Side-chain changes in a minibinder directed at an ATP-cone protein

The target was an ATP-cone domain-containing protein from the Microgenomates group: MVKDPPSRKATEGKEGGEKMADLQVQKKDGRLEAFDRSKILNGLIKSGASATEAESVTSQVENWASTAAVNNVIKTADIRTKVLELLRSVNPTVTASFEAYRKPV

The starting design was an 89-residue minibinder: SPFGFLIRLFKKFEKIIIKAYKNKNKSAKTLKKEVVKDLRKVLPGFSDEVLEKMADKEVELIKKGPLTEEIILRIIGAKLEILFEAILN

Here is the predicted structure of the unmutated complex.
């Protein structure tokens, strides 16, 4: 006789409910695709990034997208905007140029 | 720094912009072809469609008036936006 084990207390395994593998990206036409970090990683390498550079940017985008998503959905346009912000914020030469340019006001 | 490649890209894009500006008297069609040729050397792994979008934006802005630092930064920003759109799609 198969008993329902009352020791289903293993349900405390809810600690593992933080996986973000289900993150979805909404494309411009409304279509949803799974978030694919390898697209970002490979595209950065194709742009001239080293493997270390590409991994660092990809990881930062992943971490941000996990917290910015609404119901596990993030828009492609918002990812692009965030990546451009990250790139701008860590380039002191570009930042200094923008600040100097705005000074005449 | 993980963003050293961005600095390398900025320098290469800036050289292409200055070169195109020196030739701004050429037709937009001819200038676009020259800009695409130069962009292909910098971004050989990207499609001609992507490079042509970048070149279209560069030629448009170069022909509007004097090349200022603001215009250079707007062109580079547009190229980066096109680049990351291509990467994400």
């Amino acid at each position: 006789m198969v008993k329902d084990p009352p020791s289903r207390k293993a349900t405390e395994g809810k600690e593992g409910g933080e996986k973000m593998a289900d993150l979805q990206v909404q494309k411009k036409d409304g279509r949803l695709e799974a978030f694919d970090r390898s697209k970002i990683l490979n595209g950065l390498i194709k742009s001239g990034a080293s493997a270390t550079e590409a991994e660092s940017v990809t990881s930062q985008v992943e971490n941000w997208a996990s917290t910015a998503a609404v119901n596990n959905v993030i828009k492609t346009a918002d990812i692009r905007t965030k990546v451009l912000e990250l790139l701008r914020s860590v380039n002191p030469t570009v930042t200094a140029s923008f600040e100097a340019y705005r000074k005449p006001v | 720094s993980p963003f050293g490649f961005l600095i390398r890209l900025f320098k290469k894009f800036e050289k292409i912009i200055i070169k195109a500006y020196k030739n701004k008297n050429k037709s937009a069609k001819t200038l676009k072809k020259e800009v695409v040729k130069d962009l292909r050397k910098v971004l050989p792994g990207f499609s001609d469609e992507v490079l042509e979008k970048m070149a279209d934006k560069e030629v448009e802005l170069i022909k509007k008036g004097p090349l200022t630092e603001e215009i250079i930064l707007r062109i580079i920003g547009a190229k980066l936006e096109i680049l990351f759109e291509a990467i994400l799609n």

The site was largely helical, with hydrophobic target residues such as I40, L44, I79, V83 and L87 accompanied by the charged E53 and R80. The binder met it chiefly through its N-terminus and its first and fourth helices. All structures and outcomes described here were computed, and none was measured. Mutations were always in the binder, and each variant was compared with the template, the best design at that point.

1. R8->I, L43->F and L83->M were combined. R8 had formed a salt bridge with target E53 and a hydrogen bond to the target's G48 backbone, while both leucines grazed target S47. The result was predicted to be a far looser binder than the template. No reliable pose emerged. Losing the arginine's polar bonds was a plausible cause, although it was not tested alone.

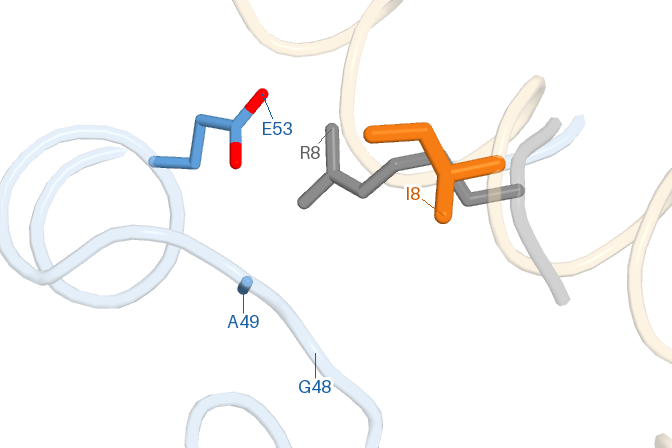
R8->I is shown near target G48, A49 and E53, with the old side chain gray, the new one orange and target residues blue. Dashes in these pictures mark polar contacts in a single prediction; the description keeps to bonds found in a majority of the models.

2. P2->S replaced a proline resting on target S56. With it in place, the modelled binder engaged the target less well than the template did. Serine only brushed target E53, suggesting that proline's packing or rigidity helped to seat the N-terminal loop.

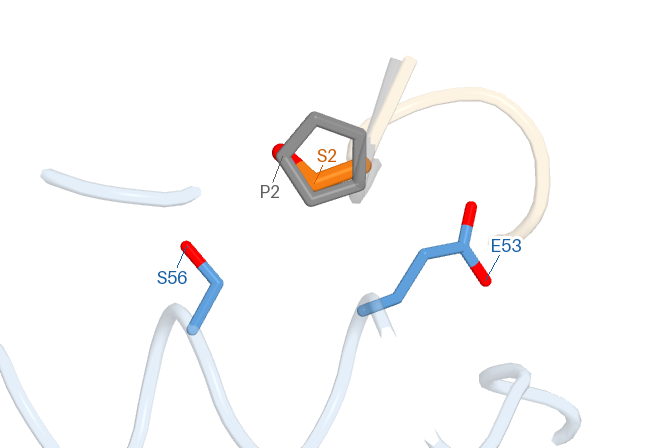
P2->S is shown beside target E53 and S56.

3. F46->N and L80->I changed a loop ring lying against target K46 and a fourth-helix leucine just reaching target L84. The mutant was expected to bind less avidly than the template. I80 settled against target L84, but N46 only skimmed target K46 and S47. The lost aromatic packing may have outweighed the gain.

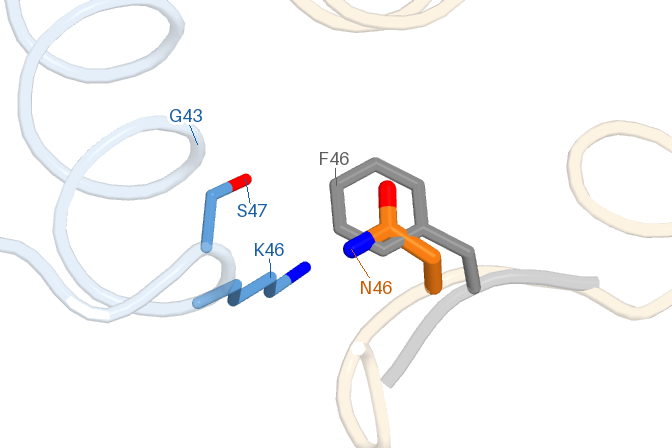
F46->N is shown with target G43, K46 and S47.

4. F84->K altered a fourth-helix residue nestled among target L44, V83, L84 and L87. Carrying it, the binder formed a predicted interaction far weaker than the template's. It could not be placed with confidence, probably because lysine brought a charge into a hydrophobic patch that the ring had filled.

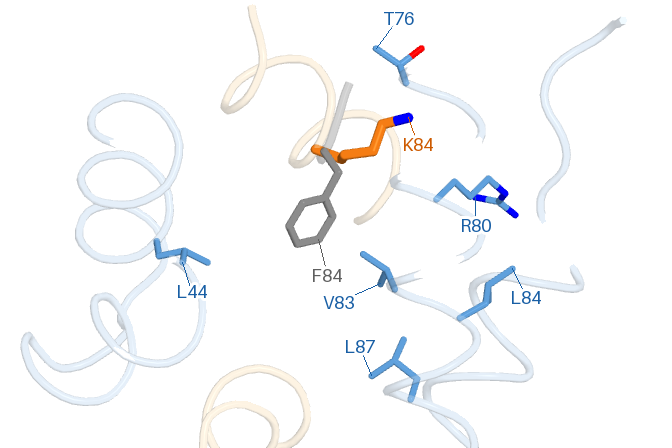
F84->K is shown among target L44, V83, L84 and L87.

5. S1->N and I87->M replaced a serine grazing target E53 and an isoleucine resting on target G43. Once they were made, the binder was predicted to grip more loosely than the template. N1 made only glancing contacts. M87 additionally reached target L44, which binder F84 no longer touched, so methionine may have crowded its neighbour.

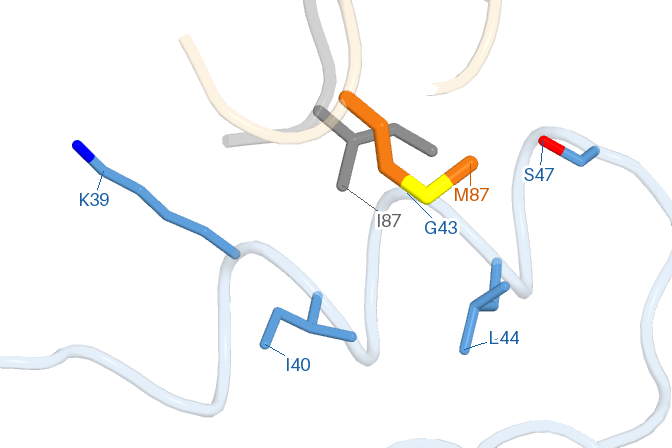
I87->M is shown near target I40, G43 and L44.

6. F3->H and L88->R were introduced together. F3 had lain against target V57, L87 and V90, and L88 against target I40, I79 and R80, with a backbone hydrogen bond to target K27. These polar substitutions greatly weakened computed binding relative to the template. No dependable pose remained, and either mutation could have disrupted a hydrophobic anchor.

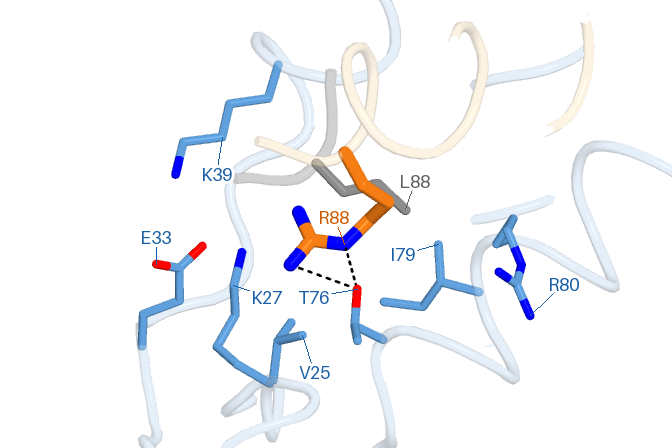
L88->R is shown with target K27, T76, I79 and R80.

7. L80->F, L83->S and F84->Y all fell in the fourth helix. The leucines had lightly touched target L84 and S47, respectively, and F84 had occupied the patch around target V83. The variant was predicted to be a much looser binder than the template. Its pose was uncertain. Burial of the tyrosine hydroxyl was one possible cost, and serine's low helix propensity another.

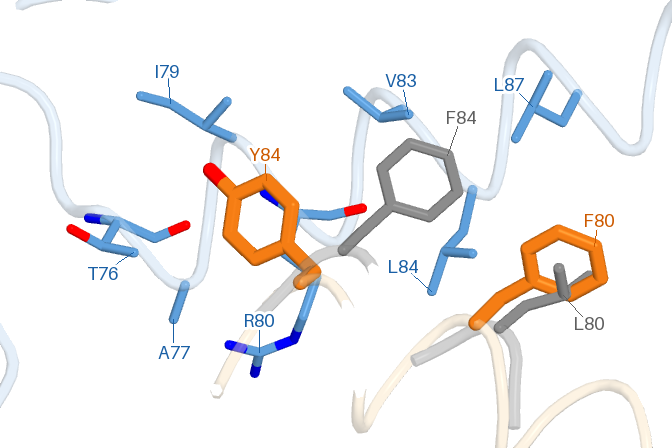
F84->Y and L80->F are laid onto the earlier design's pose, near target R80, V83, L84 and L87.

8. L61->Y, L80->F and N89->D were combined. L61 had lacked a steady target contact, L80 had grazed target L84, and N89 had skimmed target K27, K39 and T76. With these in place, predicted engagement was better than the template's, and the variant became the new template. F80 met target F98, D89 formed backbone hydrogen bonds with target K27 and K39, and Y61 stayed out of the interface. Aromatic packing and an acidic terminus near lysines may both have helped, but their contributions were not separated.

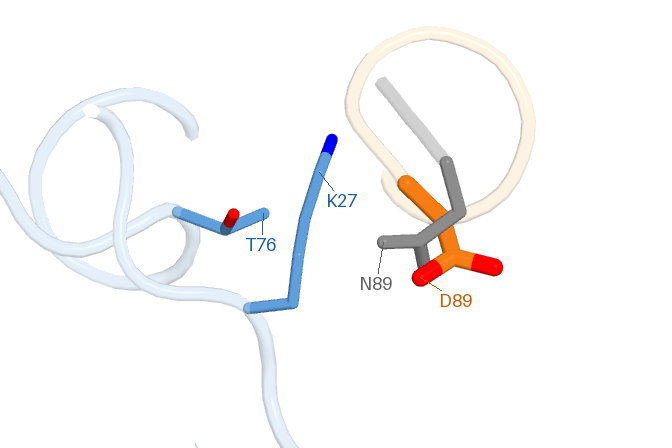
N89->D is shown beside target K27 and T76.

9. I7->Y enlarged a first-helix residue that had rested on target N91. The mutant was expected to bind about as avidly as the template and was not kept. Tyrosine extended to target T93 and V94, but the wider contact brought no evident benefit.

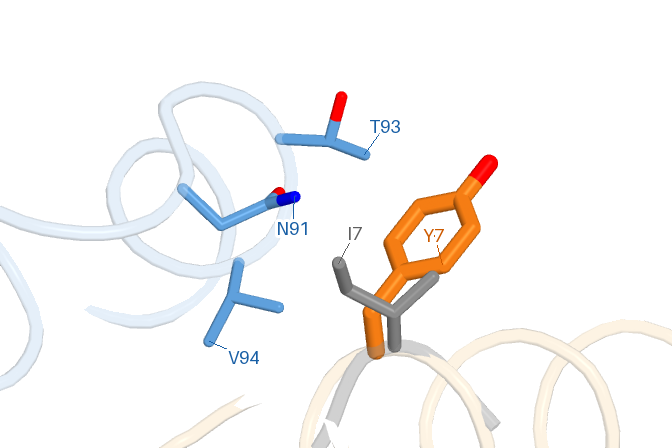
I7->Y is shown with target N91, T93 and V94.

10. E81->A and L88->F were paired. E81 had formed a salt bridge with target R80 and leaned on target Y101, while L88 lay against target I40, I79 and R80. Carrying both, the binder formed a much weaker modelled interaction than the template. A81 touched target F98 and Y101 without the salt bridge, F88 retained target I40 and I79, and binder F3 left target V57 and L87. Removing the charge may have unsettled the interface, though this pair alone could not assign the cause.

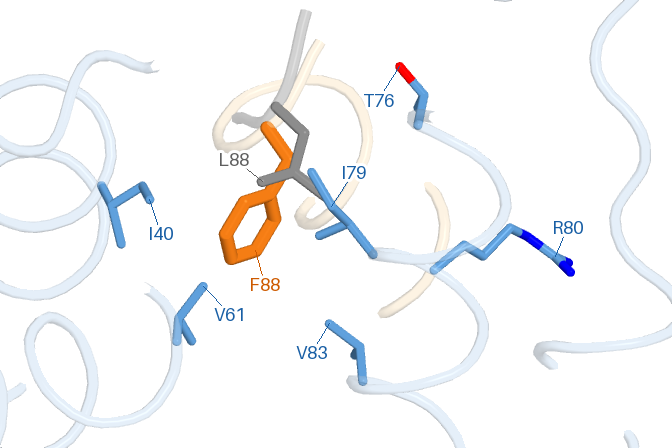
L88->F is shown among target I40, I79, R80 and V83.

11. F3->M, R74->H and E81->G came together. F3 had contacted target V57, L86, L87 and V90, R74 had hydrogen-bonded to the target backbone at A100 and K103, and E81 had paired with target R80. Once they were made, the predicted grip was looser than the template's. M3 lost target V57, H74 had no stable contact, and G81 scarcely reached target R80. Any of these losses could have mattered, as could placing glycine in a helix.

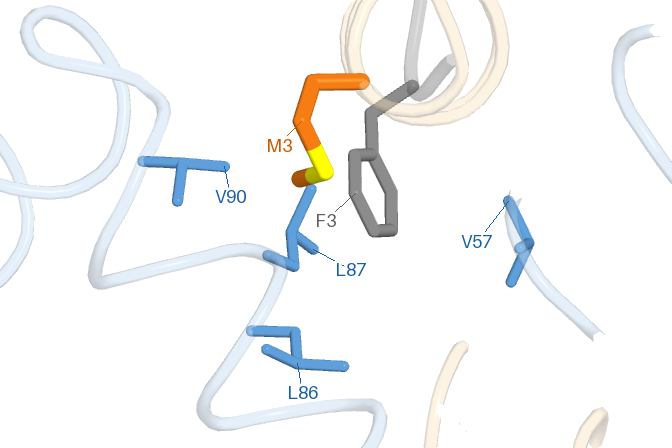
F3->M is shown against target V57, L86, L87 and V90.

12. L73->M changed a fourth-helix residue lying on target S97. This conservative substitution left computed binding essentially as it was, and the template stood. Methionine also reached target T93 and A96, contacts perhaps too peripheral to matter.

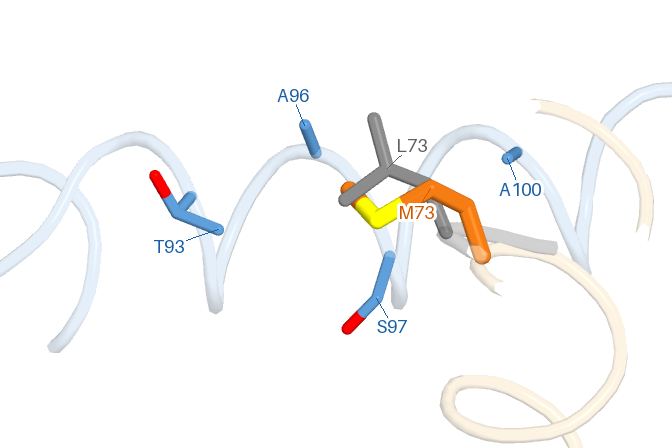
L73->M is shown near target T93, A96, S97 and A100.

13. L73->T and R74->Y replaced the leucine on target S97 and the arginine bonded to the target's A100 and K103 backbone. The result was predicted to be about as tight a binder as the template, which was retained. T73 met target A96 and S97, and Y74 lay against target A100 and Y101. Ring packing may have compensated for the lost hydrogen bonds.

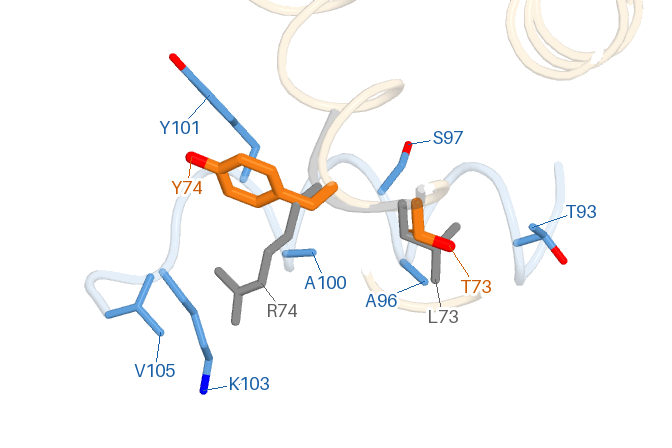
R74->Y and L73->T are shown with target A96, S97, A100, Y101 and K103.

14. F10->M removed a first-helix ring touching target T93 and V94. With it in place, the modelled binder engaged the target about as well as the template, and it was not adopted. Methionine kept the same partners, suggesting that aromaticity was unnecessary here.

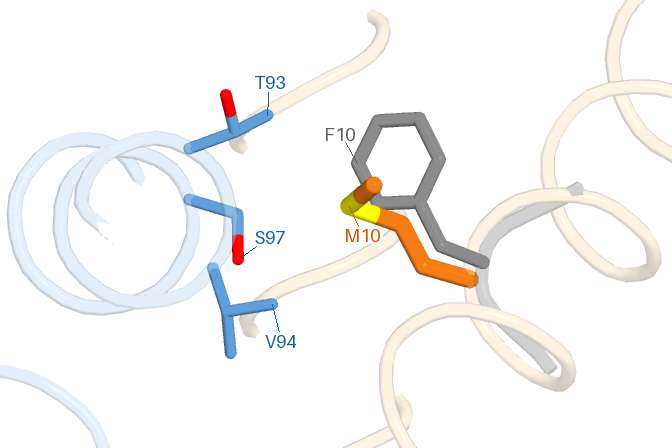
F10->M is shown beside target T93, V94 and S97.

15. F46->R, E81->Y and I87->Q were combined. F46 had rested on target K46, E81 had contacted target R80 and Y101, and I87 had covered target I40 and G43. The mutant was expected to bind far less avidly than the template. R46 hydrogen-bonded to target G43 and S47, Q87 bonded to the target's K39 and I40 backbone, and Y81 met target L84, F98 and Y101. The new bonds may not have repaid the cost of desolvating polar groups and removing the glutamate.

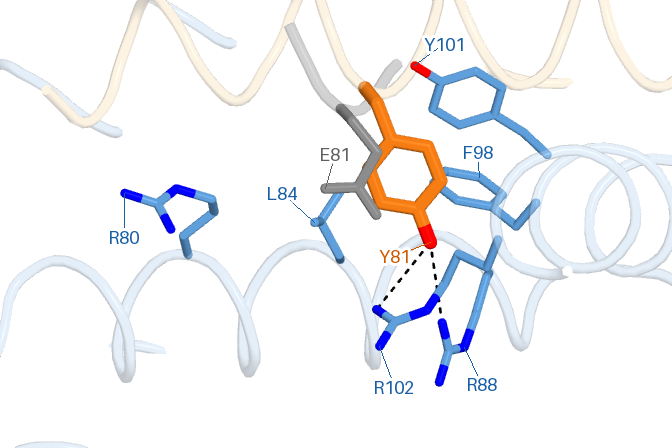
E81->Y is shown among target R80, L84, F98, Y101 and R102.

16. I7->L, F46->W and G77->K were made together. I7 had touched target N91, F46 had lain on target K46, and G77 had skimmed target S97, F98 and Y101. Carrying them, the binder formed a predicted interaction that roughly matched the template's, so the template stayed. L7 lost steady contact, W46 added packing with target G43 and a hydrogen bond to target S47, and K77 reached target L84. The pose shifted, and gains and losses apparently cancelled.

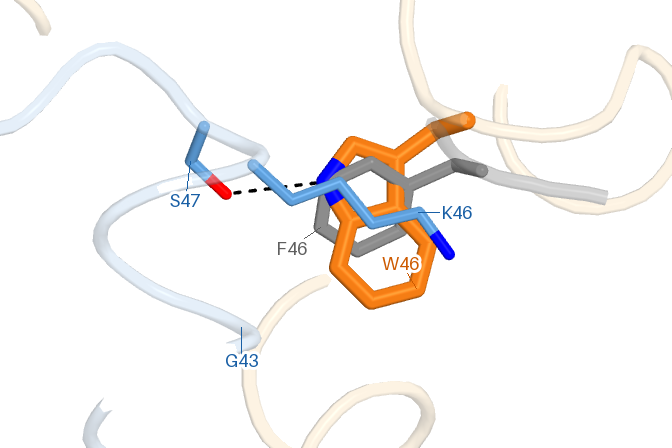
F46->W is shown with target G43, K46 and S47.

17. L88->F alone replaced the leucine lying against target I40, I79 and R80. Once it was made, the binder was predicted to grip more tightly than the template, and the mutation was carried forward. The ring kept those partners and reached target V83, probably filling the hydrophobic pocket more completely. This implicated E81->A in the outcome of variant 10. However, binder E81 lost its salt bridge to target R80 here too, so that pairing alone could not explain the glutamate's apparent value.

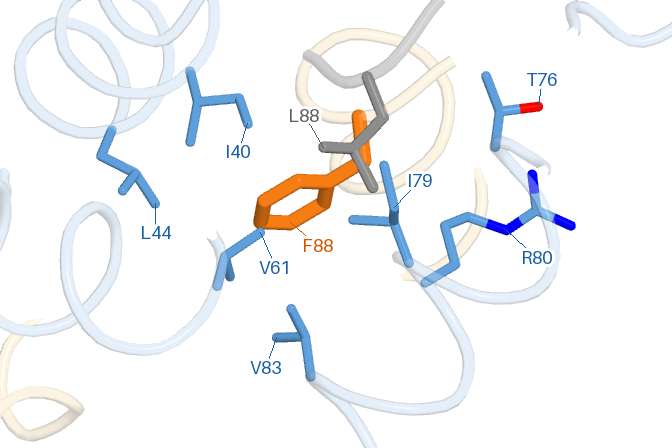
L88->F is shown among target I40, L44, I79, R80 and V83.

18. S1->N and S27->D changed a serine now resting on target V90 and another without steady target contact. These loop substitutions strengthened predicted binding over the template and were both kept. N1 retained the packing and hydrogen-bonded to the backbone of target V90, while D27 remained outside the interface. The new bond may have secured the terminus, but S1->N had also been present in the weaker variant 5, and an effect of D27 could not be excluded.

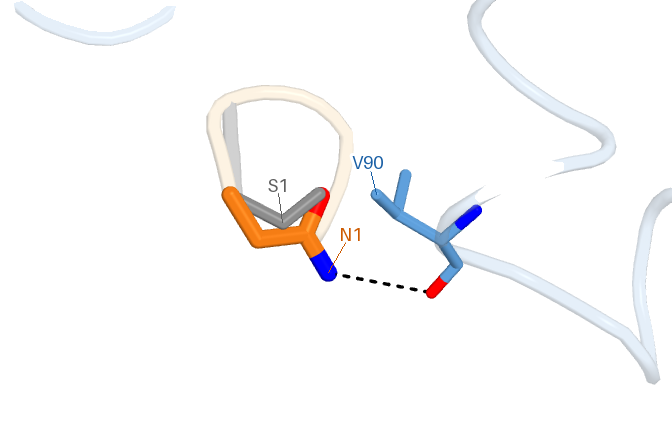
S1->N is shown beside target V90.

19. A78->L and E81->A altered residues that both touched target Y101, with E81 now also contacting target F98 and forming a salt bridge with target R102. The result was predicted to be a far looser binder than the template. Both new residues still met target Y101, but the salt bridge vanished, the pose moved and the binder's N-terminal loop lost contacts. Loss of the glutamate was again a likely contributor, possibly compounded by the bulk of L78.

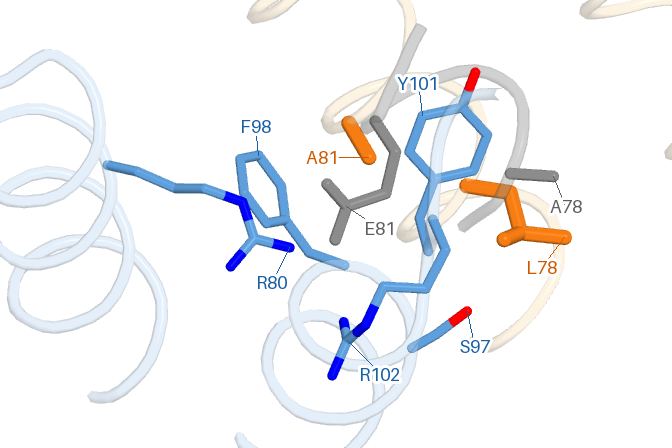
E81->A and A78->L are shown with target R80, F98, Y101 and R102.

The best design overall was variant 18, which carried S1->N, S27->D, L61->Y, L80->F, L88->F and N89->D. Its interface was confidently modelled, and it was predicted to bind far better than the start.

Its sequence was: NPFGFLIRLFKKFEKIIIKAYKNKNKDAKTLKKEVVKDLRKVLPGFSDEVLEKMADKEVEYIKKGPLTEEIILRIIGAKFEILFEAIFD

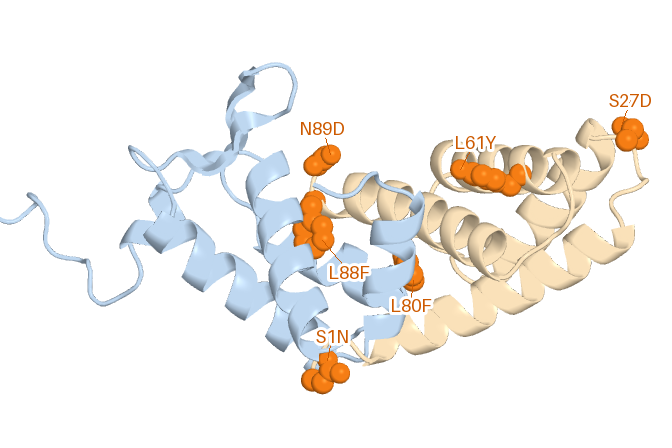
The final complex is shown with the target pale blue, the binder pale orange and the side chains that differ from the start as orange spheres.

The predictions favored a hydrophobic face on the binder's fourth helix, with F84 against target V83 and L84 and F88 among target I40, I79 and V83, each supported by a single mutation. Support for F80 beside target F98, I87 over target G43, a terminal D89 near target K27 and R80, and an aromatic residue at binder position 46 came only from combined changes. The same applied to glutamate at binder position 81, near target R80 and R102, although every variant that replaced it fared worse.

At the binder's N-terminus, the predictions favored proline at position 2, and the best design kept F3 on target V57 and L87, F5 (never varied) on target L44, and R8 paired with target E53. Binder positions 7, 10, 73 and 74 tolerated the substitutions tried without predicted gain. The models argued against a positive charge at position 84 and, less directly, against making the other hydrophobic anchors polar or removing the charges of R8 and E81.